Client: The target is the RHS repeat protein from Brevibacillus laterosporus.

Target sequence: MTRVRIWQAIRIKREIRGNIPIRHSMSWIRCRSYRAVVETEKNTYDQTTRQLLTQQNNDTKVSYTYDGFLRPTSMTTFGRTFEQRYEDEDDTPDSIMYPDGTITVYTYDELGRILSVKHPEMDKIIYEYDTSTAGDTVHVQYPNGTKIEKGFNSFGQTTGVQHFQANNKAWEEQNQYYGFWKSS

Starting minibinder: SRARELLMQLQFYTVLFRNTGDDEDAEEMLDLLEELAEAFEEEEGDEEFSDMAQQMQSMIEQIKNIDEGQRGGIMQFMMPMLIPMLFQLLR

Predicted starting complex, target first:
């Protein structure tokens, strides 16, 4: 008999001022809020590959191209084209070229996780990964003193997100998980 | 300030989602994108912010209309292209 574990999560958001929590809220993780009003939108797809080729509504038209591995290689909107470059056959992009000729460059660790992102209009963003027996943590330090951390449990599920401003915790989310056993 | 904080959060998840493809990260990105668009709409009288907010709302609706099997891949591709423009607008 195969057991199926069903996860339910309660997101707890807390606003913190001066290291003292002053309020929090609870919400369920939403999965039904994506219904769109689509009276004028038209999408086209490649009849063979089924890849999305164009999206058009009253305001915009967006088109996409793909390489021989069906990885997206360009997006064109408002007559401007963005290009994504892959240096090898994996799905990890190395760079994006923008219509003005500037480039975003990505670097990766040995596990294929993003280490850094750099564009001339942005400070270089470095992702740091810490591993413990309780799970992993990823974090970023921004030059303006903002820090964002995301934690995972040993099952790879998100346990929480914390936001810091000038080394003070300004905001956080915490997820609590409990499992149910269900026979199939 | 609020808009910039939302943008930093959006950038964080955009990069993370691009690497992992996890639905949880995709959900957070859409929520942040909606919140950021609302923050830009509150900047009444600024044509650049109003134009960007309108483009973001259109993008959100276009994402919601993509077949579920392709939505994540298109988000992984599309969102990183928006981020530098948003940083430029806020600075």
């Amino acid at each position: 008999m195969t057991r199926v574990r069903i996860w339910q999560a309660i997101r707890i958001k807390r606003e913190i001022r001066g290291n003292i929590p002053i309020r929090h809220s609870m919400s369920w993780i939403r999965c039904r809020s994506y219904r769109a009003v689509v009276e004028t939108e038209k999408n086209t797809y490649d009849q063979t590959t089924r890849q999305l080729l164009t999206q058009q509504n009253n305001d915009t038209k967006v088109s996409y191209t793909y390489d021989g591995f069906l990885r997206p290689t360009s997006m064109t909107t408002f007559g401007r084209t963005f290009e994504q470059r892959y240096e090898d056959e994996d799905d990890t992009p190395d760079s994006i070229m923008y219509p003005d000729g500037t480039i975003t460059v990505y670097t990766y660790d040995e596990l294929g996780r993003i280490l850094s992102v750099k564009h001339p209009e942005m400070d270089k963003i470095i992702y740091e990964y810490d591993t413990s027996t309780a799970g992993d943590t990823v974090h970023v330090q921004y030059p303006n003193g903002t820090k964002i951390e995301k934690g995972f449990n040993s099952f790879g599920q998100t346990t929480g997100v914390q936001h810091f401003q000038a080394n003070n915790k300004a905001w956080e989310e915490q997820n609590q998980y409990y499992g149910f056993w269900k026979s199939s | 300030s609020r808009a910039r904080e939302l943008l930093m959060q959006l950038q964080f998840y955009t990069v993370l989602f691009r690497n992992t493809g996890d639905d949880e990260d995709a959900e957070e990105m859409l929520d942040l994108l909606e919140e950021l668009a609302e923050a830009f709409e509150e900047e009444e009288g600024d044509e650049e912010f109003s134009d960007m907010a309108q483009q973001m709302q259109s993008m959100i609706e276009q994402i919601k209309n993509i077949d579920e099997g392709q939505r994540g891949g298109i988000m992984q591709f599309m969102m990183p292209m928006l981020i530098p423009m948003l940083f430029q607008l806020l600075r």

Consultant: All structures and outcomes here are computed rather than measured, and real binding may differ.

Client: The first candidate is Asn19Ile/Ser58Gly. Binder Asn19 rests against target Arg113, and Ser58 grazes target Thr60. True or false: these edits would favor binding.

Consultant: False; predicted binding is essentially unaffected, so the starting design stays the parent. Ile19 finds no steady partner and Gly58 only brushes target Asn57. Neither original side chain seems essential here.

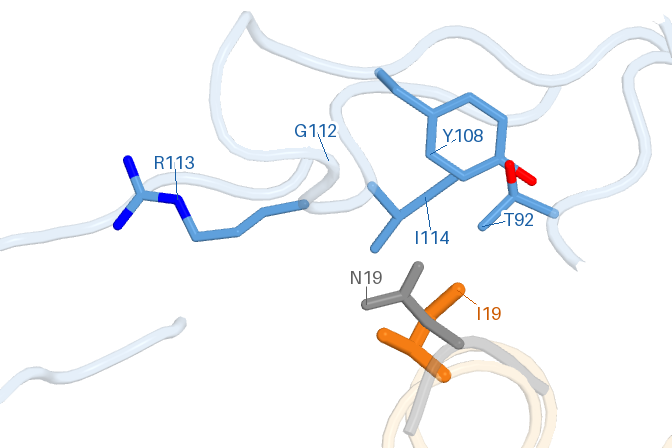
Asn19Ile near target Arg113 and Ile114, with the old side chain gray, the new one orange and target residues blue. The close-ups each come from a single predicted structure, whose polar contacts are dashed; the discussion ignores those that don't recur across predictions.

Client: In helix 1, Met8 lies against target Tyr142, Asn144 and Thr146, while Glu24 in helix 2 hydrogen-bonds to target Thr158. Is binding enhanced by Met8Glu/Glu24Asn?

Consultant: Yes, predicted binding is enhanced, and this becomes the parent. The binder shifts, and Glu8 keeps Tyr142 while hydrogen-bonding to Asn144 and Thr146. Asn24 makes only glancing contacts. A carboxylate plausibly suits that polar loop better than methionine, though neither edit is tested alone.

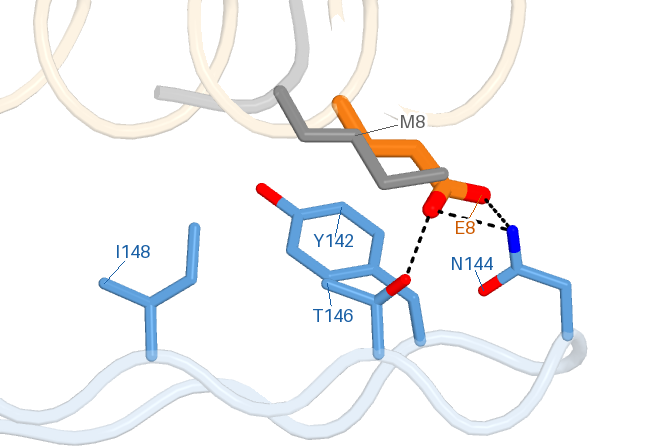
Met8Glu beside target Tyr142, Asn144 and Thr146.

Client: Tyr13 touches target Val161 and hydrogen-bonds to His163, Asp22 engages target Lys150 and Thr158, and Ile66 meets target Leu52 and Gln55. Would Tyr13Ile/Asp22Asn/Ile66Leu strengthen the grip?

Consultant: No, the predicted grip is far weaker, with no reliable placement of the binder. Removing both tyrosine's hydroxyl and aspartate's charge may cost too much, but there are no contacts to confirm that.

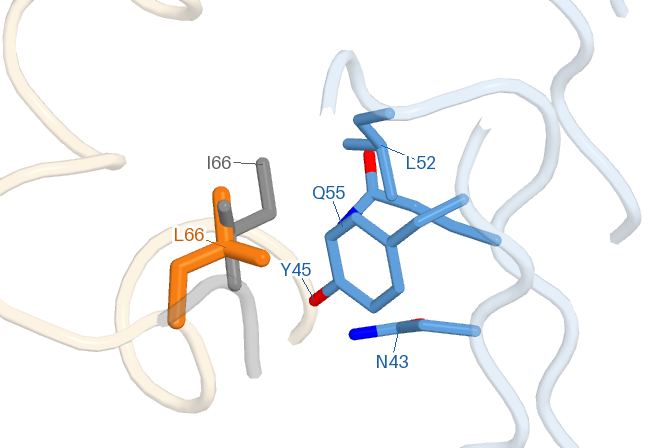
Ile66Leu near target Leu52 and Gln55.

Client: Asp25 forms a salt bridge with target Lys150, Ile63 has no steady partner, and Ile74 sits against target Leu52 and Tyr64. True or false: Asp25Glu/Ile63Met/Ile74Leu would favor binding.

Consultant: False; it is predicted to disfavor binding. The edited positions keep the same partners, so their contacts don't explain it. Elsewhere, binder Tyr13 loses target His163 and Asp22 loses its bridge to Lys150, which may contribute.

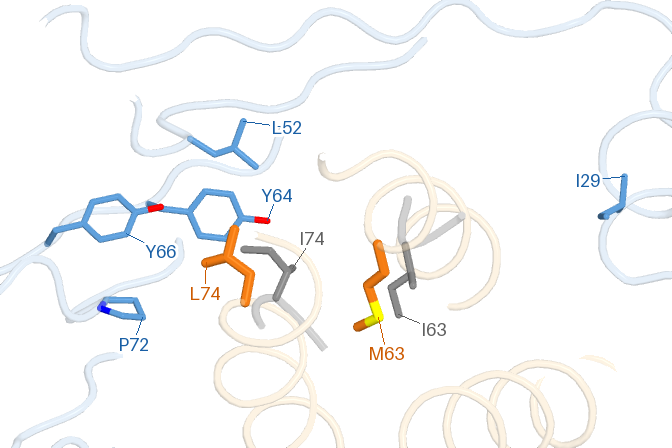
Ile74Leu and Ile63Met, with target Leu52, Tyr64 and Tyr66.

Client: Asp25 pairs with target Lys150, and Gln62 in helix 3 makes a backbone hydrogen bond with target Gln55. Is binding enhanced by Asp25Phe/Gln62Lys?

Consultant: No, predicted binding is greatly diminished. Lys62 gains a salt bridge to target Glu41, but Phe25 cannot pair with Lys150, and helix 1 loses contacts as the binder shifts. Removing that acid is the likelier cause.

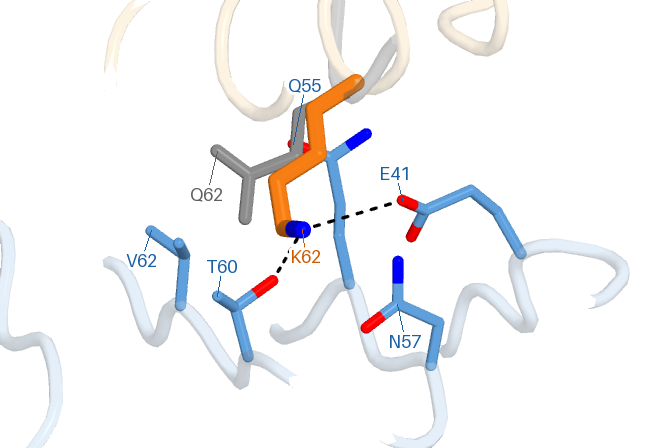
Gln62Lys near target Glu41, Gln55 and Thr60, with the old binder laid onto the new pose.

Client: Tyr13 contacts target Val161 and His163, and Glu27 pairs with target Arg11. Would Tyr13Trp/Glu27His strengthen the grip?

Consultant: No, it sharply weakens the modelled grip. The binder moves, Trp13 merely skims target Lys150, and His27 has no steady partner. The larger ring may fit poorly, though the lost salt bridge could also matter.

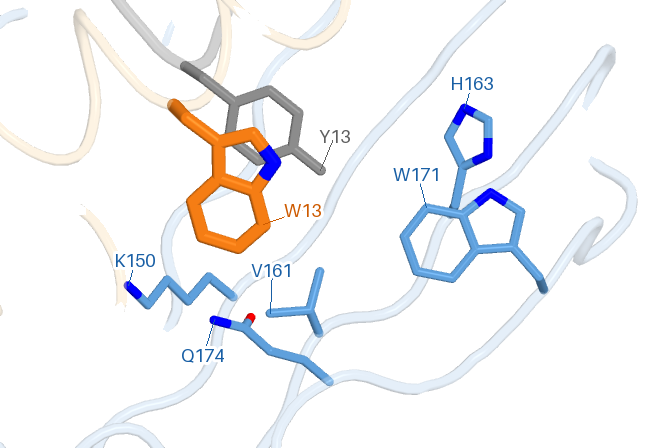
Tyr13Trp with target Lys150, Val161 and His163.

Client: Binder Gln55 has no steady contact, Gln62 makes its backbone bond with the target's Gln55, and Ile74 touches target Leu52 and Tyr64. True or false: Gln55Glu/Gln62Lys/Ile74Leu would favor binding.

Consultant: True, as predicted, and this is the new parent. Glu55 pairs with target Arg80, Lys62 pairs with target Glu41 and hydrogen-bonds to Thr60, and Leu74 also reaches target Tyr66 and Pro72. Complementary charges and fuller packing probably help. Lys62 and Leu74 each appeared in a losing candidate, so their companions seem to matter.

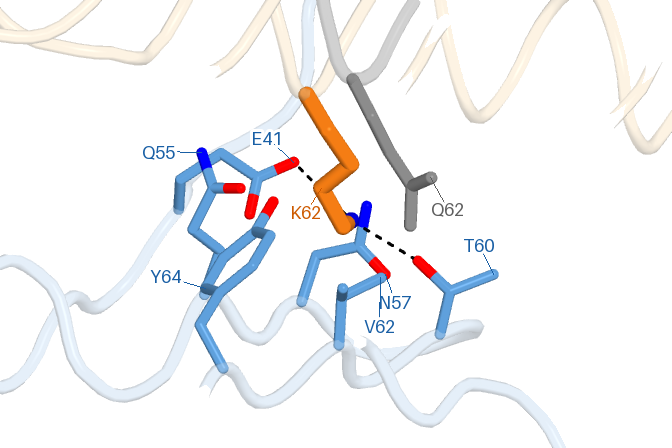
Gln62Lys among target Glu41, Gln55, Thr60 and Val62.

Client: Arg4 grazes target Asn144, and Asn19 touches target Arg113 and bonds to Ile114's backbone. Phe77 in helix 4 covers target Pro72, Thr73, Ser74, Met75 and Gln84. Is binding enhanced by Arg4Tyr/Asn19Lys/Phe77Tyr?

Consultant: No, computed binding is much diminished. Tyr4 leans on Asn144, Lys19 switches to target Gly112's backbone, and Tyr77 trades Thr73 through Met75 for target Tyr86. The hydroxyl may displace the ring, and lysine near Arg113 may be unwelcome.

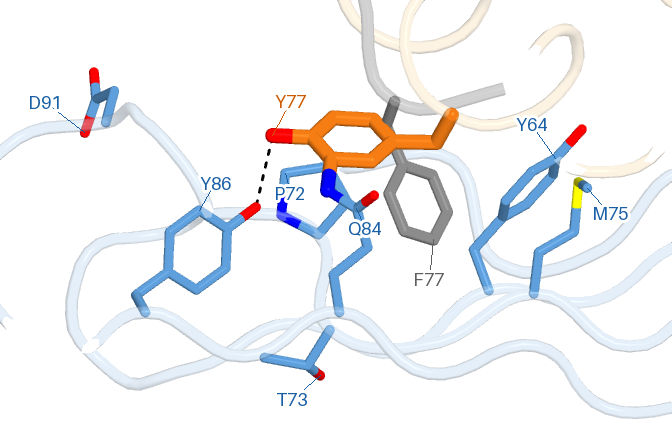
Phe77Tyr near target Pro72, Met75, Gln84 and Tyr86.

Client: Phe12 nestles against target Val140, Ile148 and Lys150. Pro80 touches target Ile96 and makes a backbone bond with Tyr98. Would Phe12Leu/Pro80Lys strengthen the grip?

Consultant: No, it weakens the predicted grip. Leu12 loses Ile148 while reaching target Tyr127 and Val138, and Lys80 turns to target Pro93, Tyr106 and Tyr108. The binder shifts, suggesting that the ring, the rigid proline or both help seat it.

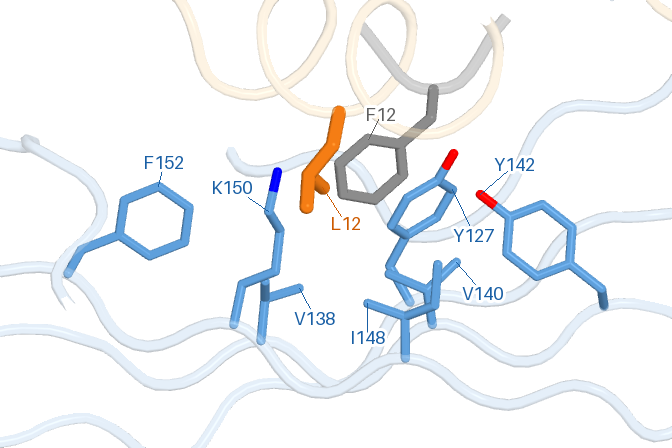
Phe12Leu among target Tyr127, Val140, Ile148 and Lys150.

Client: Asn19 sits by target Arg113, Asn65 touches target Glu41 and bonds to Asn43 and Gln55, and Gln70 bonds to the target backbone at Arg50 and Leu52. True or false: Asn19Arg/Asn65Asp/Gln70Glu would favor binding.

Consultant: False; it is predicted to disfavor binding strongly, and no credible pose emerges. Arg19 and Asp65 would each face a like charge, and Glu70 cannot donate hydrogen bonds as glutamine does. Any of these could be responsible.

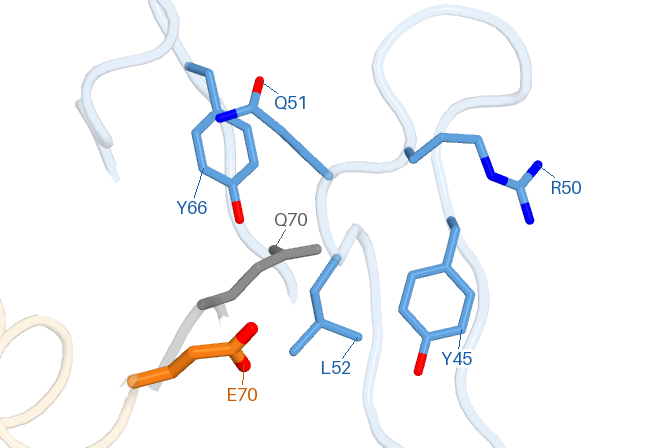
Gln70Glu near target Arg50, Gln51 and Leu52, with the variant laid onto the parent's pose.

Client: Arg18 touches target Pro93, Met85 brushes target Arg80 and Phe82, and Gln88 rests on target Glu121. Is binding enhanced by Arg18Val/Met85Leu/Gln88Asp?

Consultant: No, it is essentially unaltered in the prediction, and the parent stays. Val18 keeps Pro93, Leu85 has no steady contact, and Asp88 remains beside Glu121 despite their like charges. These positions appear forgiving.

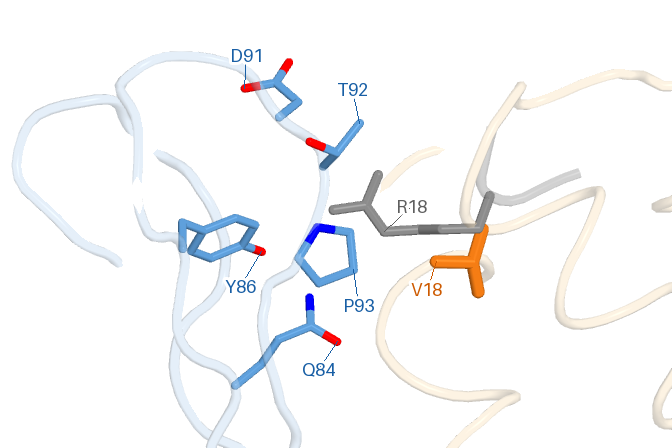
Arg18Val beside target Thr92 and Pro93.

Client: Glu27 now has no steady partner, Asp31 pairs with target Arg32, and Pro84 lies against target Tyr98 and His119. Would Glu27Asp/Asp31Glu/Pro84Tyr strengthen the grip?

Consultant: No, the expected grip is far weaker. Asp27 stays free, Glu31 loses the salt bridge, and Tyr84 adds target Pro120 and Thr102. The binder shifts and helix 1 sheds contacts, perhaps because tyrosine is too bulky there.

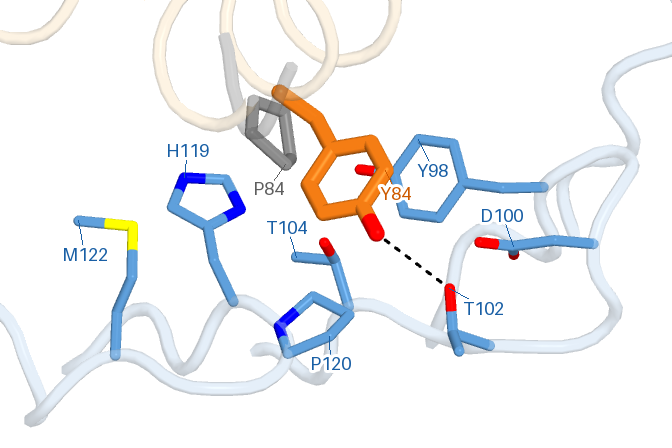
Pro84Tyr near target Tyr98, Thr102, His119 and Pro120.

Client: Ser58 grazes target Thr60, and Phe77 covers target Pro72 through Met75, plus Gln84. True or false: Ser58Arg/Phe77Leu would favor binding.

Consultant: False; predicted binding is about the same, so neither edit is kept. Arg58 pairs with target Asp59, and Leu77 retains the patch except for Thr73. An aromatic ring seems unnecessary, unless the new salt bridge masks a loss.

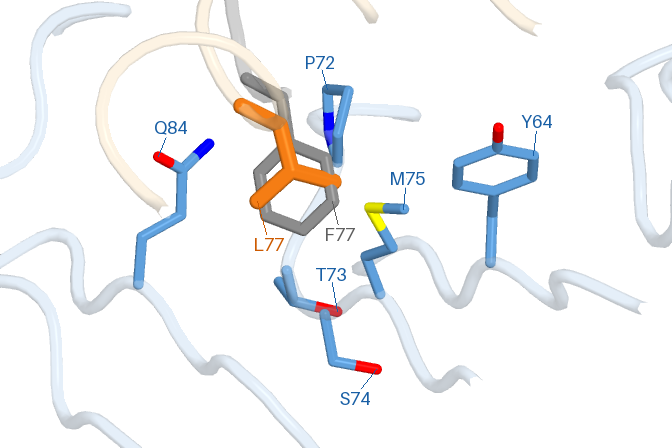
Phe77Leu against target Pro72, Ser74, Met75 and Gln84.

Client: Gln57 brushes target Arg35, and Met78 touches target Tyr64 and Met75. Is binding enhanced by Gln57Glu/Met78Gln?

Consultant: No, modelled binding is essentially unaltered, and the parent stays. Glu57 finds no steady partner. Gln78 keeps Met75 and hydrogen-bonds to Tyr64, possibly offsetting lost nonpolar contact.

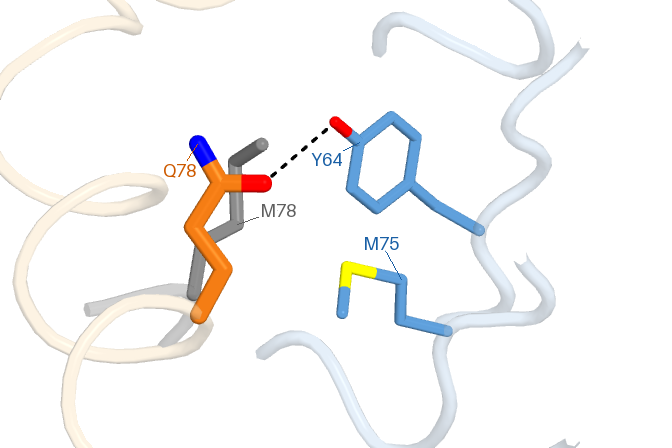
Met78Gln beside target Tyr64 and Met75.

Client: Met59 skims target Met75, part of the patch under Phe77. Would Met59Phe/Phe77Trp strengthen the grip?

Consultant: No, it greatly weakens the predicted grip. Phe59 reaches target Val62, Met75 and Phe78, but Trp77 abandons the patch for target Pro93 as the binder shifts. The added bulk probably doesn't fit.

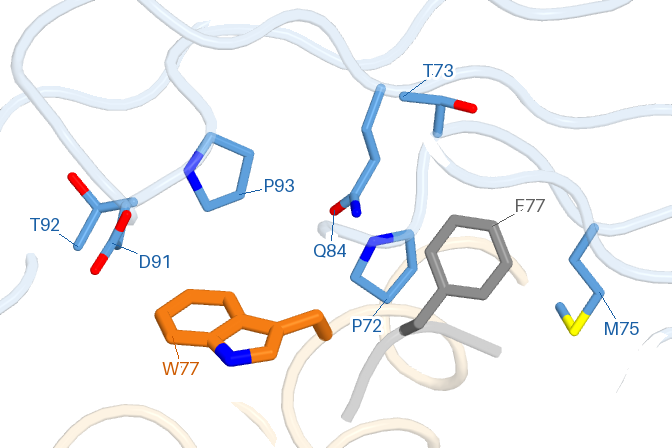
Phe77Trp with target Pro72, Met75, Gln84 and Pro93.

Client: Arg18 touches target Pro93, and Phe77 occupies its patch around target Met75. True or false: Arg18Asp/Phe77Met would favor binding.

Consultant: False; predicted binding is about unchanged, and the parent stays. Asp18 loses Pro93 and the pose moves, but Met77 covers the whole patch and adds target Tyr64. A flexible nonpolar chain apparently serves here too.

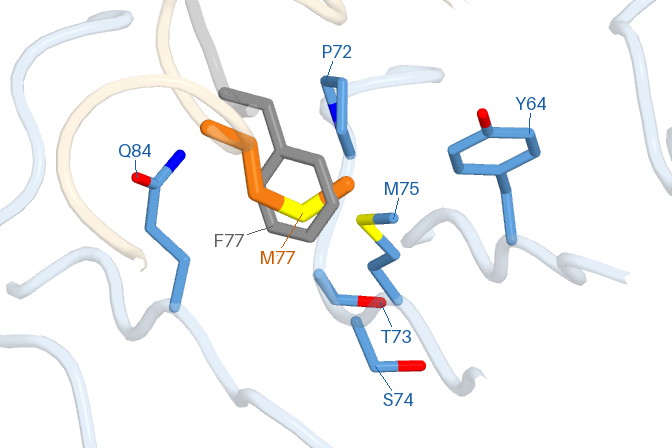
Phe77Met against target Tyr64, Pro72, Met75 and Gln84.

Client: Which design is best overall?

Consultant: The one carrying Met8Glu/Glu24Asn/Gln55Glu/Gln62Lys/Ile74Leu. It is predicted to bind far better than the start, with a confidently modelled interface.

Final sequence: SRARELLEQLQFYTVLFRNTGDDNDAEEMLDLLEELAEAFEEEEGDEEFSDMAQEMQSMIEKIKNIDEGQRGGLMQFMMPMLIPMLFQLLR

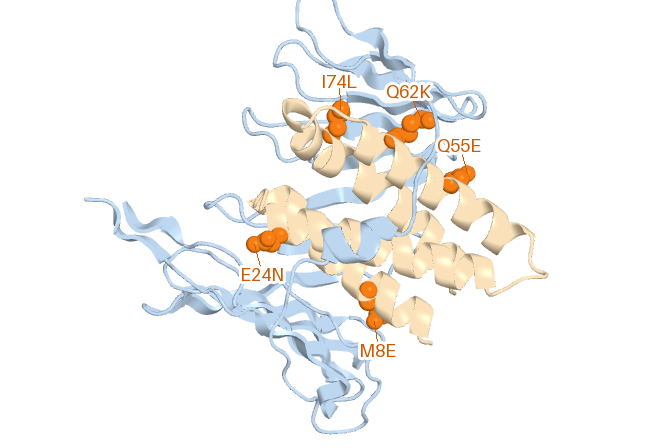
The whole final complex, target pale blue and binder pale orange, with side chains that differ from the start as orange spheres.

Client: What does this target want from a binder?

Consultant: In helix 1, the predictions favor Glu8 bonding to target Asn144 and Thr146, Phe12 against target Val140 and Ile148, and Tyr13 beside target Val161. In helices 2 and 3, they favor complementary charges: Asp25, Asp31, Glu55 and Lys62 facing target Lys150, Arg32, Arg80 and Glu41, respectively. Neutral amides suit positions 65 and 70.

In helix 4, they favor Leu74 by target Leu52 and Tyr64, phenylalanine, leucine or methionine at 77, and prolines at 80 and 84 near target Tyr98. Binder positions 18, 57, 58, 78, 85 and 88 look tolerant.

The predictions argue against tryptophan at 13, tyrosine or tryptophan at 77, positive charge at 19 and removing the acid at 25. Every candidate combines edits, so these single-position preferences remain inferences.